# Fitting a minibinder to the repressor YvoA

The binder covers a patch on YvoA, an HTH-type transcriptional repressor from Actinomycetes, where helices and adjoining loops present aromatic and aliphatic side chains bordered by charged ones. It lays two helices of its own across this surface. All structures and outcomes here are computed predictions, not measurements, and real binding may differ.

Target sequence: MAEPGSAVRDTPDRGSPVPLYFQVAGHIQSMVDSGELVAGSRLPHEAELLERLRTSRSTLRRAVSYLVELGVLARRRGAGIRVLPRRAELPADLCGLHDELLRAGRVPTTELRSFEIGPAGEHIAAALGLPVRATVTRFERLRLADGEPLALLSNRVPVGVLPLRADDLAVRGLYDLLRDAGHAPRRARQLVGARAATPEEAAILGEAPGAPLLTMTSTSWDDAGAAVEYGSHLYRASRYSIELNPTASGIAPA

Starting binder: MTKKERKMLINFAKQSLKKIMQNLDKAKKSKGKKAKKYWDKALKVIAYLQEIFDILAEDAKNQ

In silico complex, binder last:
């Protein structure tokens, strides 16, 4: 069943100088951007959308046609209308590395290397928008594929968002745990870079000293705007590549 | 119009411009029916973009 209230939030405004179909297209675009409409999924049936968006059939069809021409949606014969994947503006969600490995027929495993609960400190508190004394869970994981090291994953999670235990991290992905806690990540900022491994990092990852690493820092927020996680991740560049399919929308100046 | 509505229309205008350019590039690289398909797609997006510009231009007059 549809969630209460979700269909009524932004009823089209007939008094606005903006045509109704642009308003409806904006609402649909927002649902795609927020993840309510997941990439690859089908758009809800026309009757459901008419009710949820409080609009006429002709208005809805015009909005959908526009979004199809923009490449946000696609019509497929016999399969309805699908939400197209956003072209990757930044690397795919690195919290999904476990699932990526499974889809590739690899065997992902994880070694928990550290797990501590303590104050965030000035740097992390600033990154998460928290008081300096806020308590976070800090943990590091070594991700392996077929028994071979692939990545070092370092996370900070506010205790008030998710009171994590080490056992949880052995078998479940962090983003799944956040979703179950009611703090599903809805927006993220990810910075990708590269640098040479330190001697310690190279030893842990099974690389030569100074081997190239891909780096990723990530801050994510839930739909209420609360920061739920800060990640700092290192990947063996010899074994991992980030595929980007940028579009003009992903490259446009901010 | 509201500030939120103006931002939305500007974002759609940017997306439309990008898509027009993509369709024109594909039409240039194609032949026959395929090239005509991409020309027709570009024209459809141009029509949407023109409407957005008309709305934004009218809003600017009311400043």
């Amino acid at each position: 069943m549809a969630e209460p209230g979700s269909a009524v939030r932004d009823t089209p405004d007939r008094g606005s100088p903006v045509p109704l179909y642009f308003q409806v297209a904006g609402h649909i675009q927002s649902m795609v951007d927020s993840g309510e409409l997941v990439a690859g999924s089908r758009l809800p049936h026309e009757a459901e959308l008419l009710e949820r968006l409080r609009t006429s059939r002709s208005t809805l069809r015009r909005a959908v046609s526009y979004l199809v021409e923009l490449g946000v949606l696609a019509r497929r014969r016999g399969a309805g209308i699908r939400v197209l994947p956003r072209r990757a503006e930044l690397p795919a969600d690195l919290c999904g590395l476990h699932d990526e490995l499974l889809r590739a027929g690899r065997v992902p495993t994880t070694e928990l290397r550290s797990f501590e609960i303590g104050p965030a400190g000035e740097h992390i508190a600033a990154a998460l928008g928290l008081p300096v004394r806020a308590t976070v869970t800090r943990f590091e994981r070594l991700r392996l594929a077929d028994g071979e090291p692939l990545a070092l994953l370092s996370n900070r999670v506010p205790v008030g968002v998710l009171p994590l235990r080490a056992d949880d991290l052995a078998v479940r992905g962090l983003y799944d745990l956040l979703r179950d806690a009611g703090h599903a990540p809805r927006r993220a900022r990810q910075l990708v870079g590269a640098r040479a491994a330190t001697p310690e990092e190279a030893a842990i990852l099974g690389e030569a000293p100074g081997a190239p690493l891909l780096t990723m820092t990530s801050t994510s927020w839930d739909d209420a705007g609360a920061a739920v996680e800060y990640g700092s991740h290192l990947y063996r560049a010899s074994r991992y590549s980030i595929e980007l399919n940028p579009t003009a929308s992903g490259i446009a100046p901010a | 119009m509201t500030k939120k509505e103006r931002k939305m229309l500007i974002n759609f205008a940017k997306q439309s411009l990008k898509k027009i350019m993509q369709n024109l590039d594909k039409a240039k690289k194609s032949k026959g029916k395929k090239a005509k398909k991409y020309w027709d797609k570009a024209l459809k997006v141009i029509a949407y973009l023109q409407e957005i510009f008309d709305i934004l231009a009218e809003d600017a007059k009311n400043q």

Each design is built on the best design so far. The residues being changed are always the binder's, and the partners they touch are the target's.

## Design 1

We change E to K at position 5, Q to F at 22 and Y to Q at 48. E5 lies near target D13, touches V18 and hydrogen-bonds to target S16. Y48 rests against Y21 and Y66, while Q22 has no steady partner.

I'd call this a heavy loser for predicted binding. K5 gains a salt bridge to D13, but the binder shifts, Q48 loses Y21, and binder F12 loses its backbone hydrogen bond to Y66. The lost aromatic packing may outweigh the new charge pair.

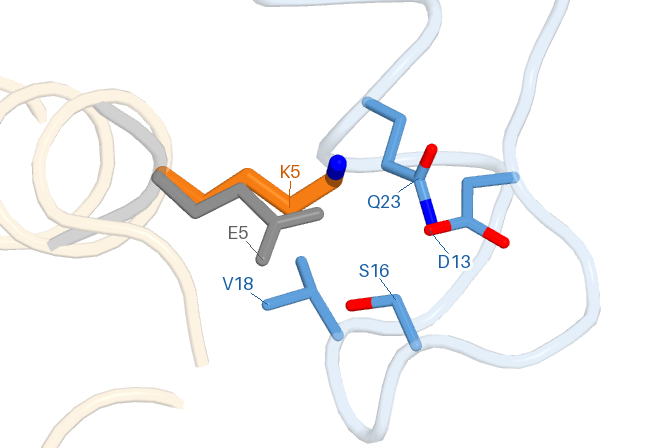
E to K at position 5 near target D13, S16, V18 and Q23, with the old side chain overlaid in gray, the new one orange and target residues blue. In every panel, a dashed line is a polar contact in that particular model; some don't hold up in repeat predictions, and the text doesn't count them.

## Design 2

The changes are F to S at position 12, S to A at 16, K to L at 19 and K to D at 44. F12 nestles among A25, G26, Y66, L67 and L70, and binder S16 hydrogen-bonds to Y66. K19 touches E69 and L70, and K44 forms a salt bridge with E69.

In the prediction, this set appears to compromise binding severely. No reliable placement emerges. Plausibly, serine leaves the hydrophobic pocket empty and aspartate repels target E69.

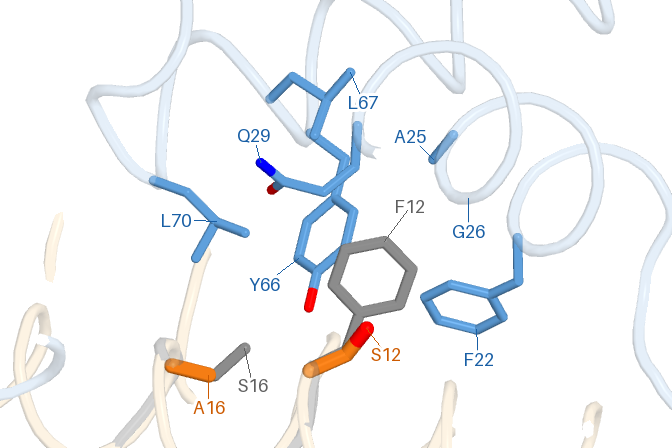
F to S at position 12 and S to A at 16, laid onto the earlier pose beside target A25, G26, Y66 and L70.

## Design 3

Here we change M to T at position 8, F to L at 12 and Y to L at 48. M8 covers target F22 and G26, while both rings contact Y66.

These changes are expected to hurt binding badly, and the binder's position becomes uncertain. All three side chains shrink, so hydrophobic character without the original size and shape may be insufficient.

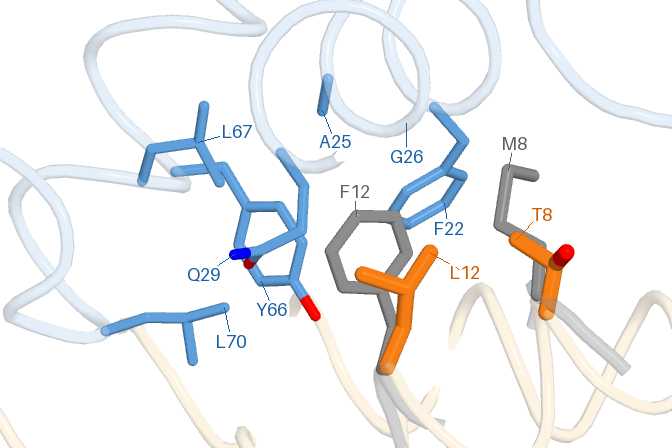
F to L at position 12 and M to T at 8, laid onto the earlier pose near target F22, G26, Y66 and L70.

## Design 4

This design takes E to Y at position 5, L to M at 9, S to V at 16 and K to R at 19. E5 and L9 share V18, L9 also meets F22, binder S16 bonds to Y66, and K19 reaches E69 and L70.

The bottom line is poorer predicted binding. Y5 hydrogen-bonds to Q23 and R19 to the E69 backbone, but V16 offers Y66 only packing. The binder shifts and its F12 loses L67 and L70, which may cancel the gains.

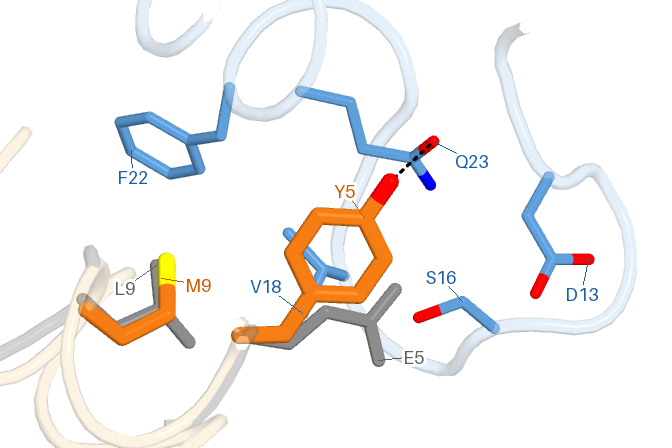
E to Y at position 5 and L to M at 9, with target S16, V18, F22 and Q23.

## Design 5

We change M to T at position 8, K to R at 18 and E to P at 51. M8 lies on F22 and G26, and K18 has no regular contact. E51 touches F22, hydrogen-bonds to Y21 and pairs with R62.

Modelled binding is worse than that of the best design so far. In a shifted pose R18 finds target R103, but T8 and P51 only graze the surface. Proline cannot make glutamate's polar contacts and probably strains the second helix.

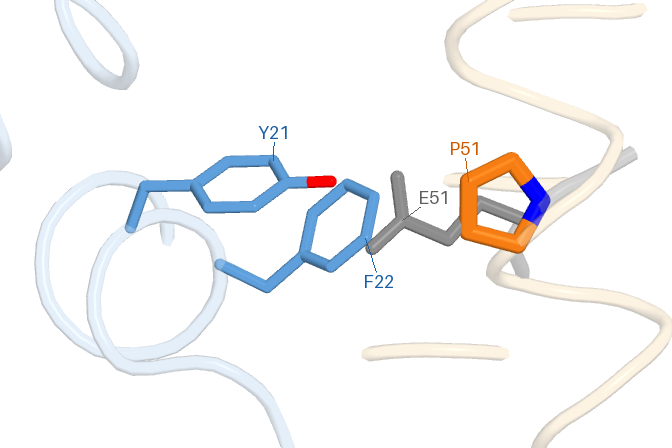
E to P at position 51, beside target Y21 and F22.

## Design 6

The changes are E to S at position 5, L to Y at 9, F to L at 12 and K to Q at 19. The original residues span the site, from target V18 and F22 through the Y66 pocket to E69.

Our model suggests that this greatly hinders recognition of the target. Without a dependable pose, I can only suspect that leucine underfills the pocket while tyrosine crowds target V18 and F22.

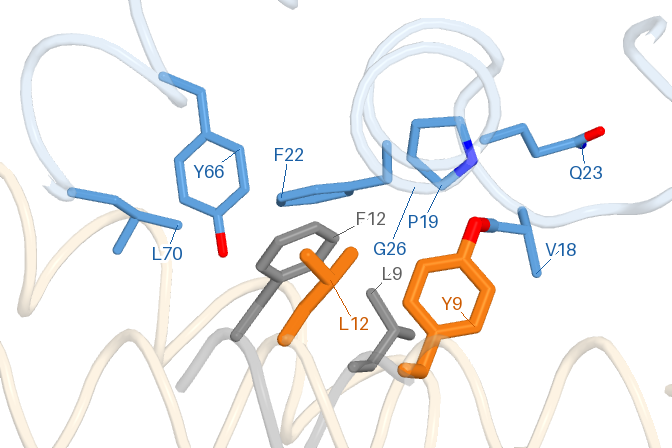
F to L at position 12 and L to Y at 9, with target V18, F22, Y66 and L70.

## Design 7

We change E to D at position 5, F to Q at 12 and Y to M at 48. E5 bonds to target S16, F12 occupies the pocket, and Y48 meets Y21 and Y66.

I'd expect this to lose by a wide margin. The binder finds no convincing position, perhaps because polar glutamine suits the pocket poorly and both rings that met target Y66 are gone.

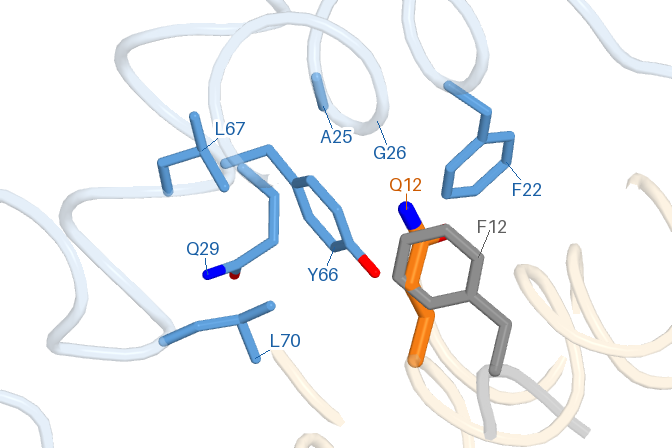
F to Q at position 12, with target A25, G26, Y66, L67 and L70.

## Design 8

This design takes E to A at position 5, V to K at 45 and I to M at 52. E5 contacts target S16 and V18, V45 skims E69 and L70, and I52 rests on F22.

As computed, the combination appears to compromise binding. K45 forms a salt bridge with E69 and M52 keeps F22, but A5 has no hydrogen bond to offer. Binder K19 also loses E69 and I55 loses F22, so the new residues may disturb their neighbors.

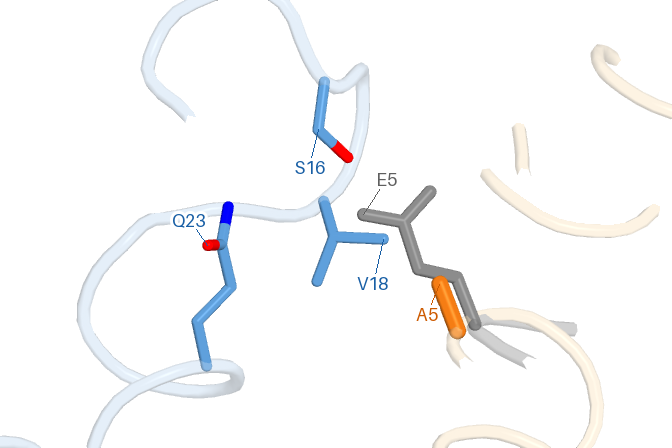
E to A at position 5, near target S16, V18 and Q23.

## Design 9

We change E to V at position 5, M to F at 8 and K to F at 19. E5 bonds to target S16, M8 covers F22 and G26, and K19 lies along E69 and L70.

These changes hurt predicted binding sharply, leaving no trustworthy pose. A rigid ring may fit poorly where methionine approaches the target helix, and acidic E69 loses a positive neighbor.

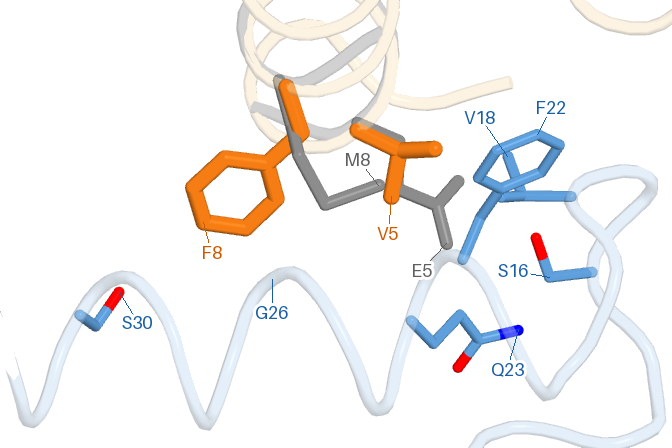
M to F at position 8 and E to V at 5, laid onto the earlier pose near target V18, F22, Q23 and G26.

## Design 10

The changes are E to Q at position 5, F to Y at 12, K to M at 44 and E to M at 51. E5 sits near D13 and F12 in the pocket, while K44 and E51 pair with E69 and R62 respectively.

The upshot is much poorer expected binding, with the placement unresolved. Burying a hydroxyl could be costly, but so could giving up the salt bridges.

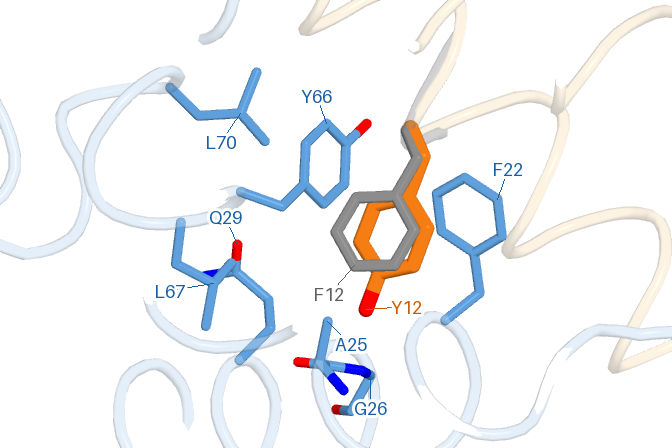
F to Y at position 12, laid onto the earlier pose among target A25, Y66, L67 and L70.

## Design 11

Here we change K to Q at position 18, K to R at 44 and I to Y at 52. K18 has no steady partner, K44 pairs with E69, and I52 touches F22.

Predicted binding falls far below that of the best design so far. R44 and Y52 keep the old partners, but binder I55 loses F22 and F12 loses its backbone bond to Y66. Tyrosine may be too bulky, though these contacts hardly explain so large a drop.

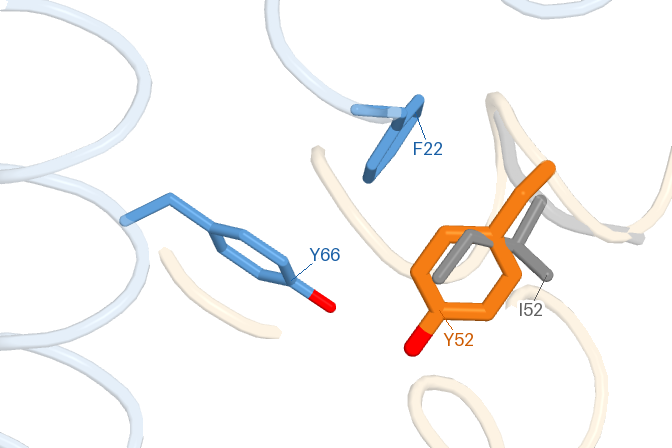
I to Y at position 52, beside target F22 and Y66.

## Design 12

We change E to W at position 5, L to A at 9 and I to L at 55. E5 touches V18, L9 spans V18 and F22, and I55 covers P19 and F22.

The model suggests that this hinders recognition. The binder shifts, with W5 on V18, Q23 and H27, L55 on P17 and V18, and A9 out of steady contact. Reduced packing around target F22 is a likely cost.

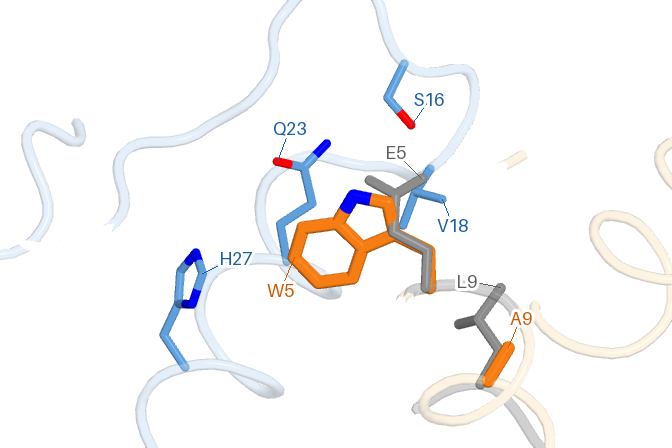
E to W at position 5 and L to A at 9, with target S16, V18, Q23 and H27.

## Design 13

This design takes E to Q at position 5 and K to R at both 14 and 28. E5 contacts target S16 and V18 close to acidic D13, and neither lysine steadily touches the target.

I'd call this a winner for predicted binding, and all three changes carry forward. Q5 keeps the hydrogen bond and packing, the arginines find no lasting partner, and binder Y48 gains F22. Relieving repulsion while preserving the bond is the likeliest benefit, although Q5 is never tested alone and does not rescue design 10.

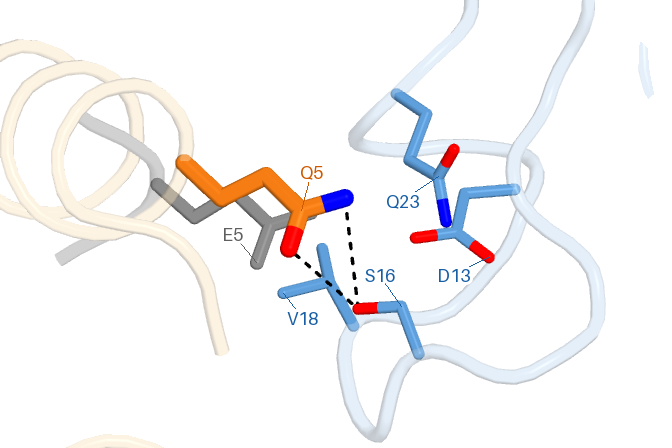
E to Q at position 5, near target D13, S16, V18 and Q23.

## Design 14

Working from design 13, we change Q to S at position 15, K to Y at 41 and E to N at 51. Here Q15 hydrogen-bonds to Q29 and touches L70, K41 brushes E69, and E51 contacts Y21 and F22.

By the prediction, this set appears to weaken binding greatly. S15 loses Q29, Y41 remains marginal, and N51 keeps the hydrogen bond to Y21 but not the packing. Shorter reach may account for part of the loss.

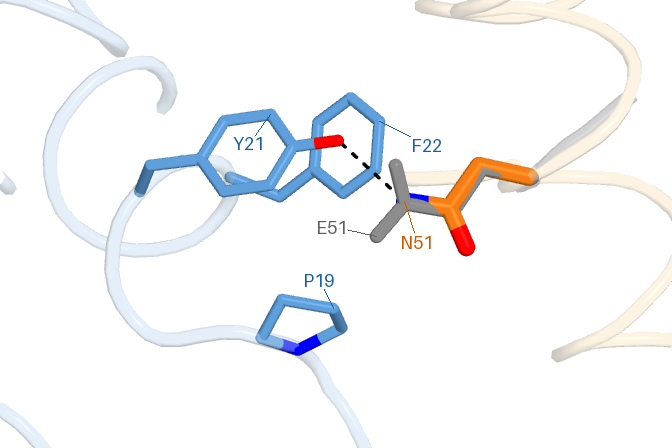
E to N at position 51, with target P19, Y21 and F22.

## Design 15

The changes are N to R at position 11, Q to M at 15, K to R at 19 and M to F at 21. N11 and M21 lack steady partners, Q15 meets Q29 and L70, and K19 touches E69 and L70.

These changes help modelled binding, and all four carry forward. R11 lies against Q29 and forms a salt bridge with D33. M15 and R19 keep L70, R19 hydrogen-bonds to the E69 backbone, and binder F21 makes no regular contact. Extending the interface to D33 may be the main gain. R19 makes the same bond in design 4, so that bond does not guarantee improvement.

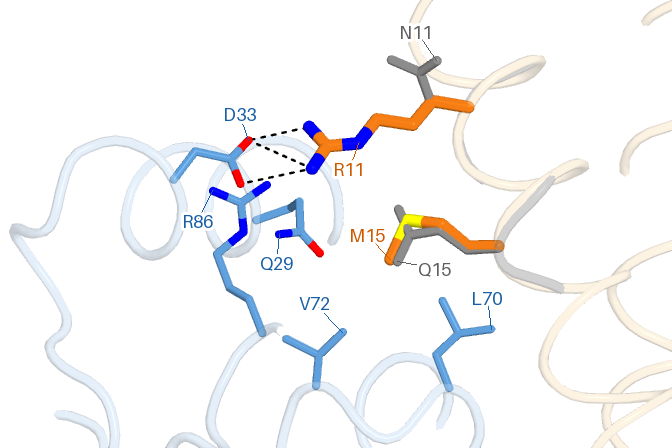
Q to M at position 15 and N to R at 11, with target Q29, D33, L70 and V72.

## Design 16

Working from design 15, we change R to T at position 11, F to Q at 12 and I to S at 52. R11 pairs with D33, F12 fills the pocket, and I52 rests on F22.

The bottom line is far poorer predicted binding. Q12 hydrogen-bonds to Y66 and the F22 backbone, but T11 disengages, S52 scarcely reaches the target, and binder S16 loses its bond to Y66. The new polar bonds apparently cannot replace the lost packing and salt bridge.

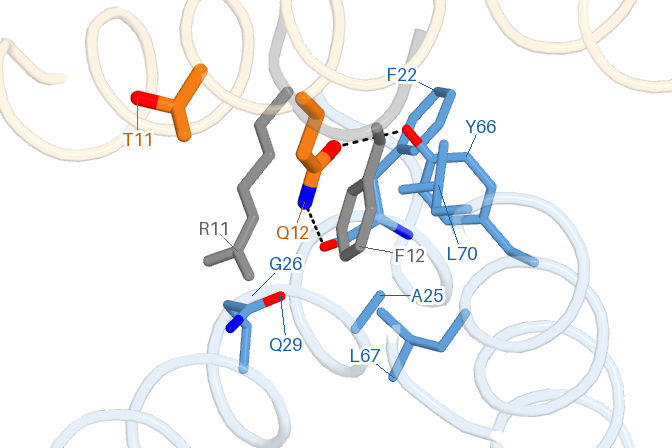
F to Q at position 12 and R to T at 11, with target F22, Q29, Y66 and L70.

## Design 17

We change L to A at position 9, M to L at 15, R to E at 19 and K to Q at 41. L9 spans V18 and F22, M15 and R19 share L70, R19 bonds to the E69 backbone, and K41 grazes E69.

Expected binding is far worse than that of the best design so far. Q41 gains a hydrogen bond to E69, but L15 and E19 make only glancing contact, and A9 and binder Q5 both lose V18. Repulsion from target E69 and thinner packing may together loosen the first helix.

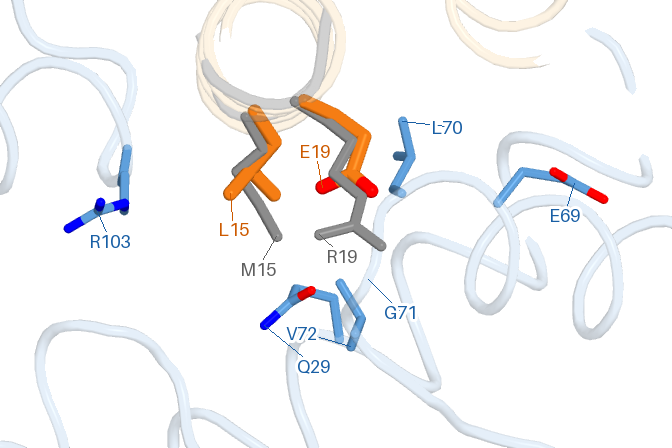
M to L at position 15 and R to E at 19, with target Q29, E69, L70 and V72.

## What the target favors

The best design overall is design 15, which includes the changes from design 13. It has a confidently modelled interface and is predicted to bind better than the start.

Final binder: MTKKQRKMLIRFARMSLKRIFQNLDKARKSKGKKAKKYWDKALKVIAYLQEIFDILAEDAKNQ

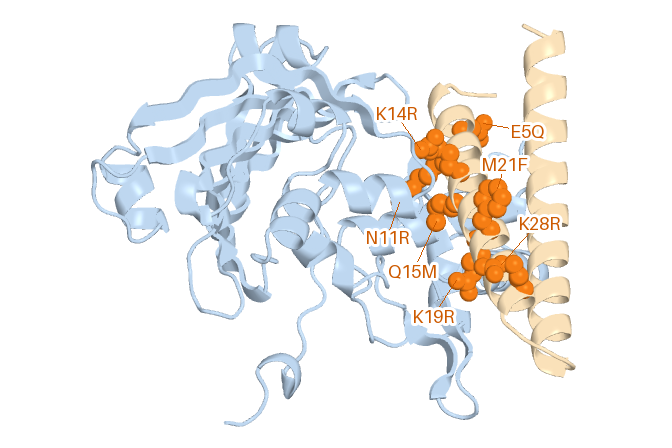
The final complex, with the target pale blue, the binder pale orange and side chains that differ from the start as orange spheres.

Because changes always come in groups, single-position preferences are inferences. The predictions favor phenylalanine at binder position 12, in the pocket formed by target A25, G26, Y66, L67 and L70; every design replacing it fares far worse. They also favor binder M8, L9, I52 and I55 around target F22, and an aromatic Y48 against target Y21 and Y66.

Around that core, they favor polar side chains matched to their partners: neutral Q5 for target S16, binder S16 for Y66, R11 for D33, R19 and K44 for E69, and E51 for Y21 and R62. They argue against shrinking the core or making it polar, adding rings at binder positions 8, 9 or 52, putting proline in the second helix, and placing acidic residues opposite target E69.